User: The target is an L,D-TPase catalytic domain-containing protein.

Target sequence: MGSGATPRGVHVVRARFGAGLPPGAVLLGRKFSGEVFDAELGARFPERDWVLSRILWLGGMEPGRNLGGDVDSFRRFIYIHGTPDYEPMGTPASHGCIRMRNDAVIRLFDQVSVGTRVTITD

Starting nanobody, numbered sequentially along the chain: EVQLVESGGGLVQPGRSLTLSCAASGFSVSTYYMGWYRQAPGKQRELVAAIYGIIIVVADSVKGRFTISRDNAKNSIYLQMNSLRPEDTALYYCAAYDFIKNGKTYWGQGTQVTVSS

The predicted pose of the binder on its target:
């Protein structure tokens, strides 16, 4: 279903962004914005969907499930990324991305490379 | 107190399978970033597989052969190792990361896996 749900199944890391940035670094268009997230910044933009610290941009490996057409994870910009501490963690986001604590995504980022297999489970 | 206890290591022939277990206490495996790591003599410790929420990561060197899983009822994680090769010989560690309280990594004592022809 091309509904914006988090795509399940076997993926690969196609791209990585945010290496070396401080925890909570705000990313816009996959680039460091120069700002680090805190409660004051969050309050200024309460409706903003925050992408923090690191991005792991996923590509699907299962044709018809997460690869190709309107289900293609890479073309849908499906990320694993950091998020403010008050967001639900390790669960799907509304547009299919996966939110992690900033410390967690930084640790994951340091442990993977482009080409590493990542499975999103049901 | 956080404790991690690995088991299931041993000596096996190439092509065979082993299942490693890591029993956790002091925290819930469902909420922690957990993983299996291995260290061969003279080499740096490397990630084998990790699990956090709905995310599973498997190192390229073991993809298609090793599977990490979690059993919340037994508060344990597992590593199913199939098609074992001599290069899989290493001391295997379970690790858990406490991102909430202190940022600390907890390690088990390790279980030895030896694959010999």
């Amino acid at each position: 279903m091309g509904s914006g749900a988090t795509p399940r199944g076997v993926h690969v890391v196609r791209a990585r962004f945010g290496a070396g940035l401080p925890p909570g670094a705000v990313l816009l268009g996959r680039k460091f914005s120069g700002e680090v997230f805190d409660a004051e910044l969050g309050a200024r933009f309460p409706e903003r969907d925050w992408v923090l610290s690191r991005i792991l941009w996923l590509g699907g490996m299962e044709p018809g499930r997460n690869l190709g057409g309107d289900v293609d994870s890479f073309r849908r910009f499906i990320y694993i990324h950091g998020t403010p501490d008050y967001e639900p963690m390790g669960t799907p986001a509304s547009h299919g991305c996966i939110r992690m604590r900033n410390d967690a995504v930084i640790r994951l980022f340091d442990q993977v490379s482009v080409g590493t297999r990542v499975t999103i489970t049901d | 107190e956080v404790q991690l206890v690995e088991s299931g290591g041993g000596l096996v022939q190439p092509g065979r399978s082993l299942t490693l277990s890591c029993a956790a206490s002091g925290f819930s495996v469902s909420t922690y970033y957990m993983g299996w790591y291995r260290q061969a003599p003279g080499k740096q410790r490397e990630l084998v597989a990790a699990i956090y929420g709905i995310i599973i990561v498997v190192a390229d060197s073991v993809k298609g052969r090793f599977t990490i899983s979690r059993d919340n009822a037994k508060n344990s994680i597992y590593l199913q190792m199939n098609s074992l090769r001599p290069e899989d010989t290493a001391l295997y560690y379970c690790a858990a990361y406490d991102f909430i309280k202190n940022g600390k990594t907890y390690w088990g004592q390790g279980t030895q896996v030896t694959v010999s022809s």

Advisor: All structures and binding effects here are computed predictions, which only experiments could confirm.

User: What does Y97K do in the first round?

Advisor: Y97K is predicted to impair binding severely. In the parent, Tyr97 of CDR3 rests against the target's helical Arg107, while the variant has no reliable pose. Lysine probably fails by replacing an aromatic surface with a positive charge beside another.

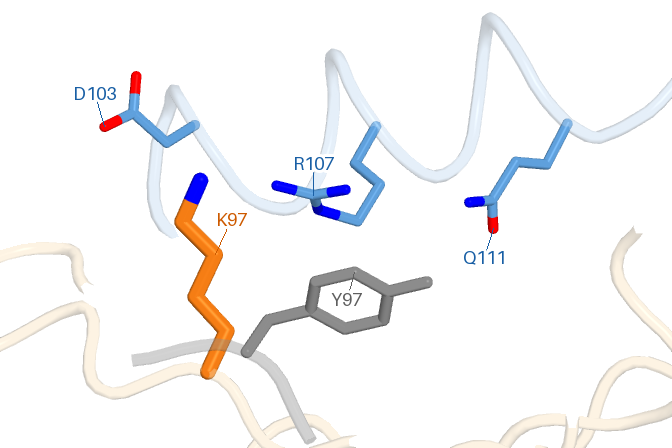
Y97K near target Asp103, Arg107 and Gln111, with the old side chain gray, the new one orange and target residues blue. Only one of the repeated predictions is pictured each time, with dashes for its possible hydrogen bonds; the text follows the consensus of the predictions, so the two can differ.

User: What about I54H/F99W?

Advisor: The pair is predicted to bind far worse. Ile54 in CDR2 normally touches target Pro92 and Ile120, and Phe99 in CDR3 lies against target Arg101, Asp103, Ala104 and Arg107. The variant cannot be placed confidently, and either mutation could be responsible.

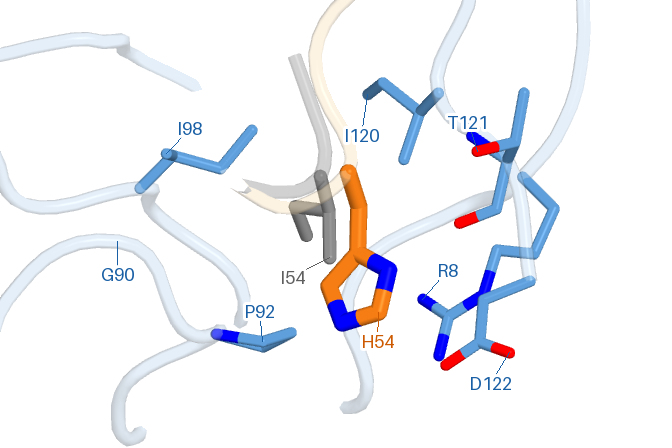
I54H near target Pro92, Ile120 and Thr121.

User: And F99V/G103R?

Advisor: F99V/G103R is predicted to boost binding and becomes the parent. Val99 keeps only the contact with target Ala104, but binder Arg103 forms a salt bridge to target Asp103, where glycine made no lasting contact. Binder Ile100 also reaches target Arg101. The charge pairing plausibly helps, though this round doesn't isolate it.

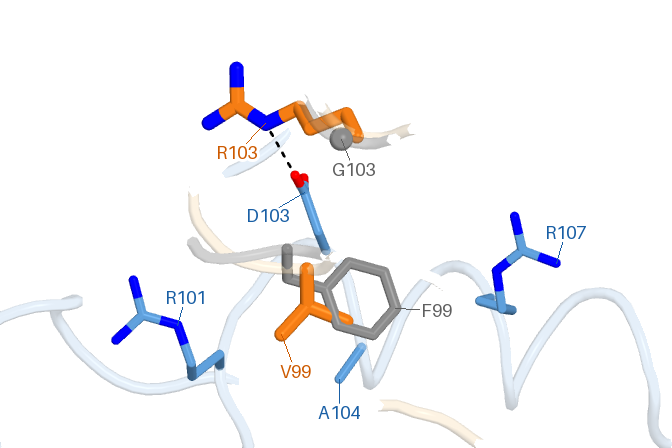
F99V/G103R with target Arg101, Asp103, Ala104 and Arg107.

User: How does Y33F/V99A fare?

Advisor: It underperforms in silico. Without its hydroxyl, CDR1 residue 33 loses the hydrogen bond to target Gln111. Ala99 touches target Arg101 instead of Ala104, and binder Val57 leaves target Val112. The missing bond may matter, but the smaller alanine could too.

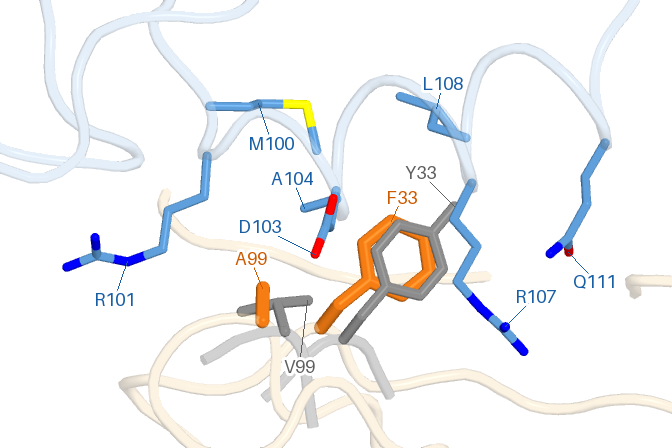
Y33F/V99A with target Arg101, Ala104, Leu108 and Gln111.

User: What happens with Y33N/I56V?

Advisor: These mutations are expected to hurt. Tyr33 spans target Ala104, Arg107, Leu108 and Gln111, whereas asparagine only grazes Ala104. In CDR2, Val56 keeps the backbone bond to target Thr119 but loses contact with Thr121. New hydrogen bonds from binder Tyr52 and Tyr97 apparently cannot compensate.

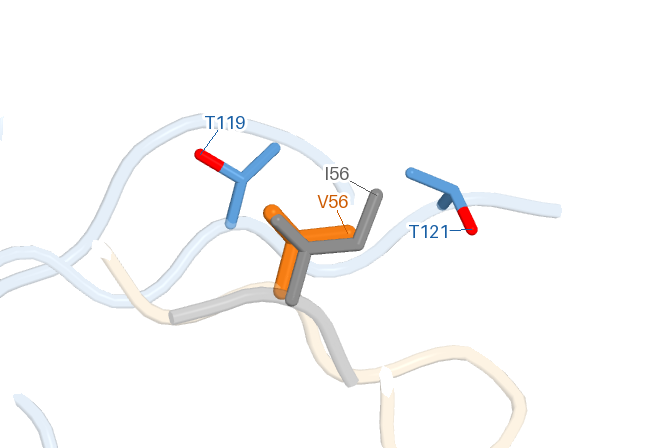
I56V beside target Thr119 and Thr121.

User: And I54Y/I56E?

Advisor: This combination is predicted to diminish binding sharply, leaving no dependable pose. The parent's Ile54 and Ile56 bond backbone to backbone with target Thr121 and Thr119, as neighboring strands do. A bulky ring, a new charge or both may disrupt that pairing.

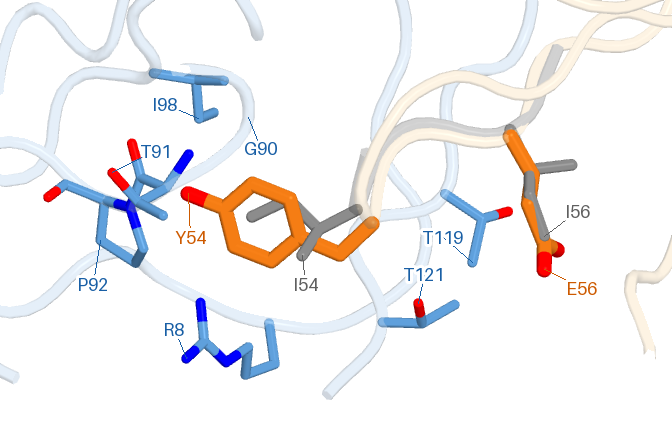
I54Y/I56E near target Ile98, Thr119 and Thr121.

User: What does I54L/I100T do?

Advisor: Predicted binding is about unchanged, so the parent stays. Leu54 preserves the backbone bonds to target Thr121, leaning on Thr121 and Asp122 instead of Ile120. Thr100 still touches target Arg101. Position 54 seems to accept another aliphatic side chain of the same size.

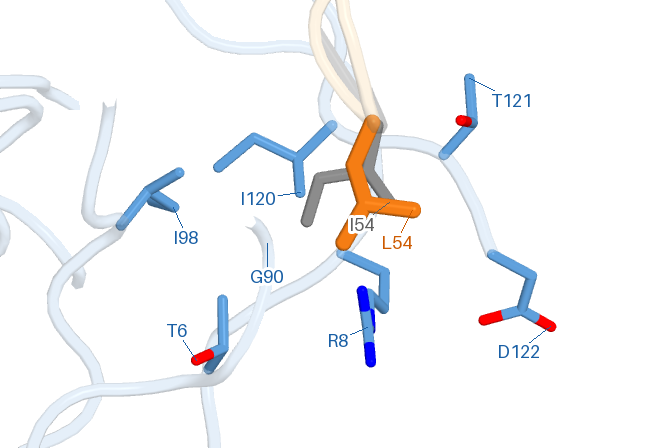
I54L near target Ile120, Thr121 and Asp122.

User: How about Y52M/V58E?

Advisor: This CDR2 pair roughly ties the parent in silico and isn't kept. Met52 trades target Met100 and Ala104 for Leu108, while Glu58 lies against target Arg117 and bonds to its backbone. Binder Tyr33 loses its hydrogen bond to target Gln111, so gains and losses may cancel.

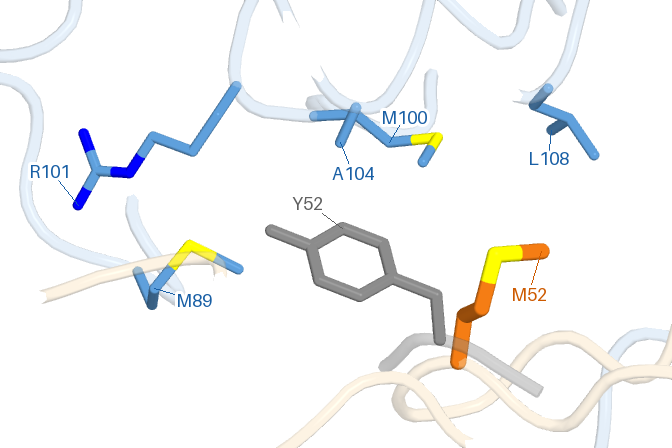
Y52M with target Met100, Ala104 and Leu108.

User: And I55V/V58Q?

Advisor: I55V/V58Q is predicted to bind far better and becomes the parent. Val58 only brushed target Thr116 and Arg117, whereas Gln58 makes a backbone hydrogen bond with Arg117. Val55 retains target Ile80 but gives up Ile98 and Met100. The smaller residue might let CDR2 settle along the target strand, but neither mutation is tested alone, and the contacts don't fully explain so large a gain.

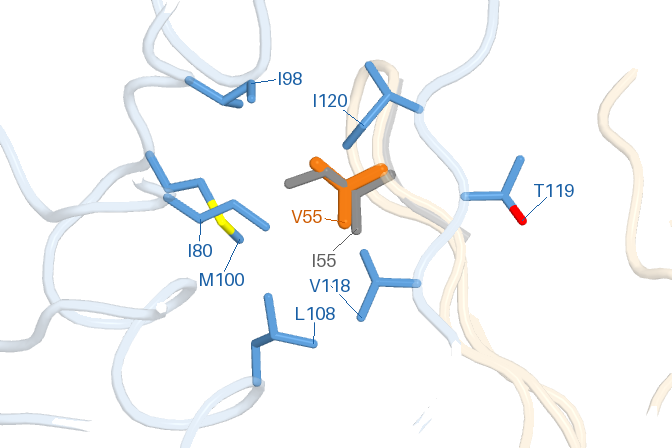
I55V among target Ile80, Ile98 and Met100.

User: What about G53D?

Advisor: G53D is expected to help and is carried forward. In CDR2, Gly53 skims target Gly90, and aspartate similarly skims Met89 in the same loop. Such faint contacts don't explain the improvement.

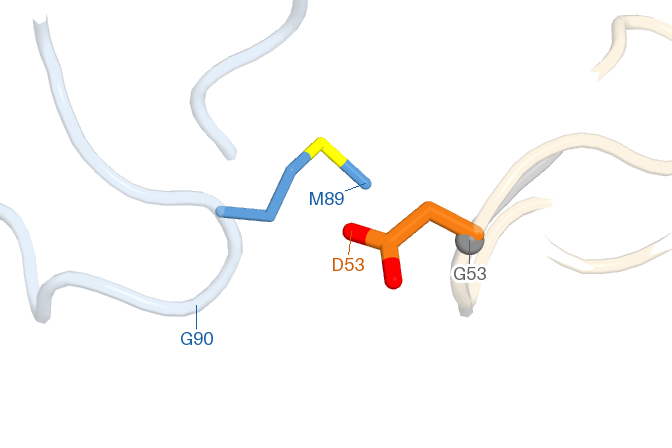
G53D beside target Met89 and Gly90.

User: How does I54T compare with that parent?

Advisor: It underperforms badly in silico, with no trustworthy pose. Ile54 nestles against target Ile98 and Ile120. Threonine is also branched, but probably too small and polar for these hydrophobic neighbors.

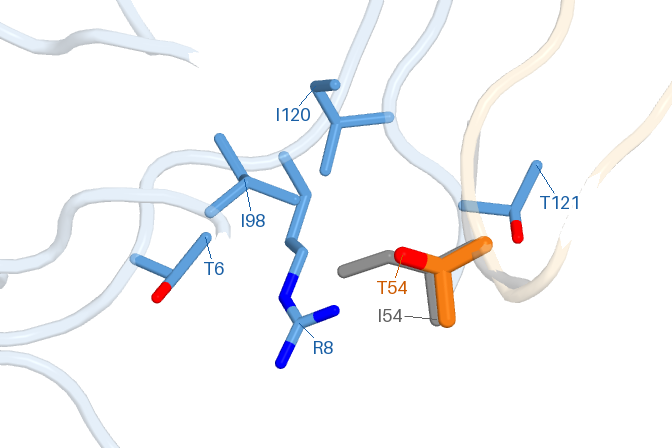
I54T overlaid on the parent's pose, near target Ile98, Ile120 and Thr121.

User: And I54S?

Advisor: I54S is also predicted to bind far worse, and its placement is uncertain. Serine has the backbone groups to bond with target Thr121, which suggests that the pairing also needs hydrophobic support from the side chain.

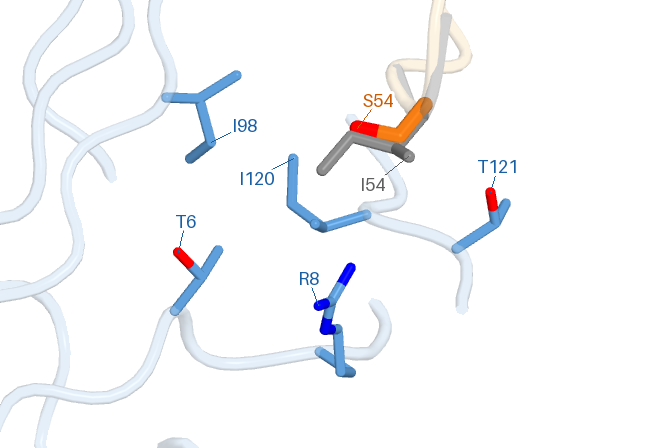
I54S overlaid on the parent's pose, near target Ile98, Ile120 and Thr121.

User: What does Y33T do?

Advisor: Y33T is expected to hurt greatly. Tyrosine covers the target helix and hydrogen-bonds to its Gln111, while threonine makes no stable contact, presumably lacking the reach. Binder Tyr37 and Tyr52 pick up contacts with target Arg107, without making up the loss.

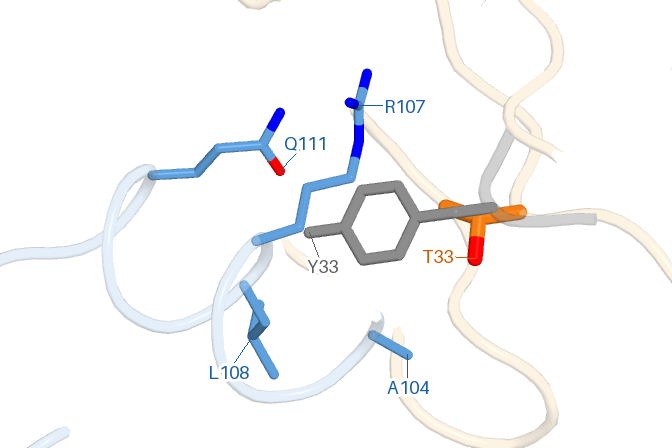
Y33T with target Ala104, Arg107, Leu108 and Gln111.

User: How about V55S/I56H?

Advisor: The pair is predicted to impair binding heavily, and no convincing pose emerges. The parent's Val55 touches target Ile80, and its Ile56 rests on target Thr121. More polar side chains may undermine this packing, though their separate effects are unknown.

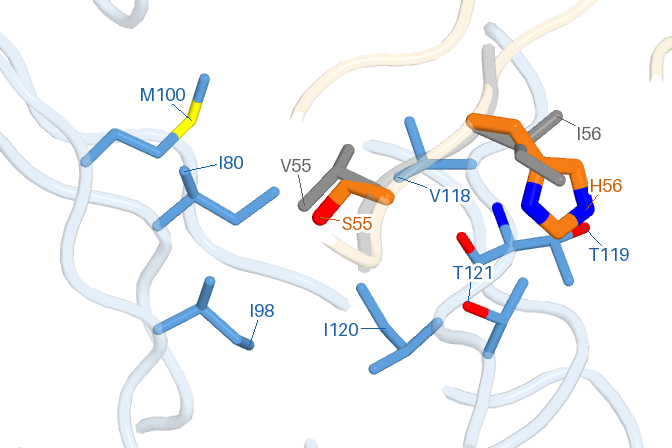
V55S/I56H overlaid on the parent's pose, near target Ile80, Thr119 and Thr121.

User: And I100L/T105I?

Advisor: These CDR3 mutations are predicted to diminish binding greatly. Leu100 keeps the contact with target Arg101, but Ile105 only grazes target Arg107, to which threonine hydrogen-bonded. Losing that polar partner is a plausible cause, although leucine may contribute.

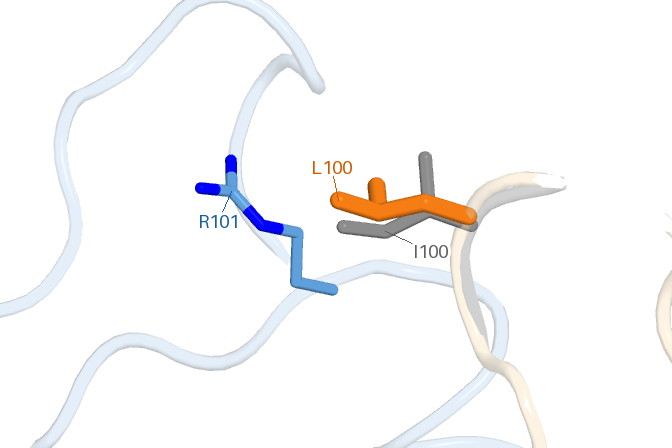
I100L beside target Arg101.

User: What happens with Y33V/Y52E?

Advisor: This variant is predicted to bind far worse and cannot be positioned reliably. It removes both the Tyr33 ring from the target helix and the Tyr52 ring from target Met89, Met100 and Ala104. Valine is probably too short, and glutamate may suit that nonpolar patch poorly.

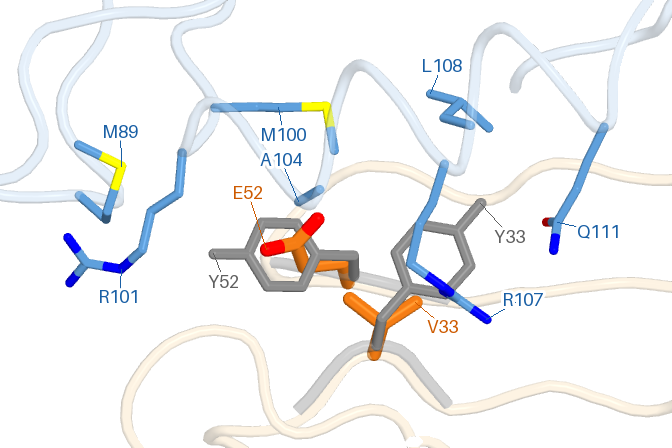
Y33V/Y52E near target Met89, Met100, Ala104 and Gln111.

User: What about Y52V?

Advisor: Y52V underperforms in silico. Valine still touches target Met89 and Met100 but misses Ala104, and binder Ile54 loses target Ile98. Despite new contacts elsewhere, a longer side chain seems to fill this site better.

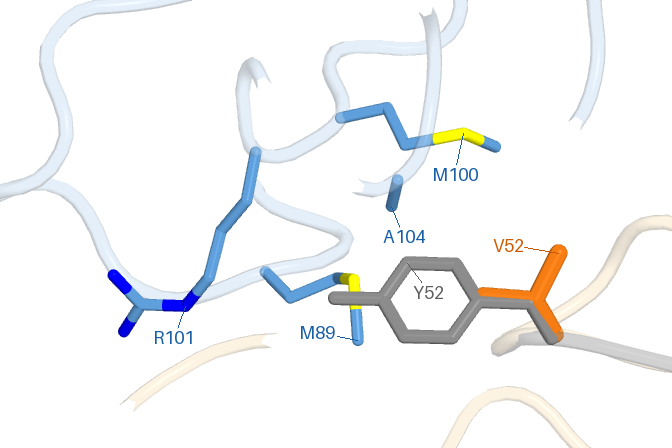
Y52V with target Met89, Met100 and Ala104.

User: And Q58T/R103G?

Advisor: Q58T/R103G is expected to hurt. Thr58 retains the backbone bond to target Arg117, while binder Gly103 forfeits the salt bridge to target Asp103. That again suggests the charge pair is useful, though threonine's effect isn't separated out.

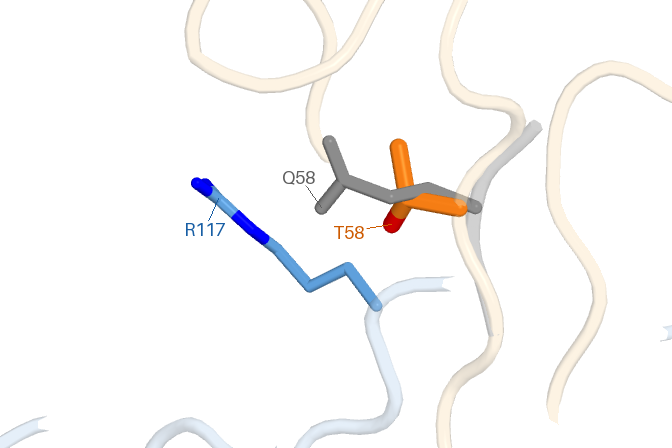
Q58T beside target Arg117.

User: Which design is best overall?

Advisor: The one carrying G53D/I55V/V58Q/F99V/G103R, which has a confidently modelled interface and is predicted to bind far better than the start.

Its sequence: EVQLVESGGGLVQPGRSLTLSCAASGFSVSTYYMGWYRQAPGKQRELVAAIYDIVIVQADSVKGRFTISRDNAKNSIYLQMNSLRPEDTALYYCAAYDVIKNRKTYWGQGTQVTVSS

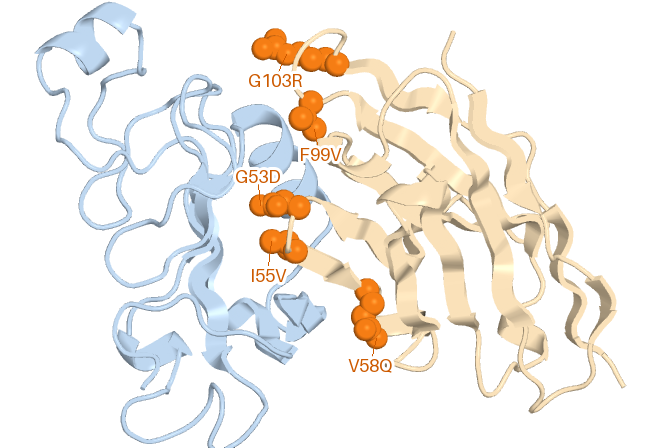
The whole final complex, with the target pale blue, the binder pale orange and side chains that differ from the start as orange spheres.

User: What does this target want from a binder?

Advisor: The predictions favor a CDR2 whose backbone at positions 54, 56 and 58 pairs with target Thr121, Thr119 and Arg117. Aliphatic side chains appear to support it: isoleucine or leucine at 54, isoleucine at 56, and valine at 55 in combination with Gln58. Nearby, they favor aspartate at 53 and a large, mostly nonpolar residue at 52.

Along the target helix, they favor binder Tyr33 reaching target Gln111, binder Tyr97 and Thr105 engaging target Arg107, and binder Arg103, introduced with Val99, opposite target Asp103.

They argue most directly against small polar residues at 54, short side chains at 33 or 52, and lysine at 97. Paired mutations also suggest avoiding rings at 54, polar residues at 55 and 56, and loss of the hydroxyl at 33 or 105.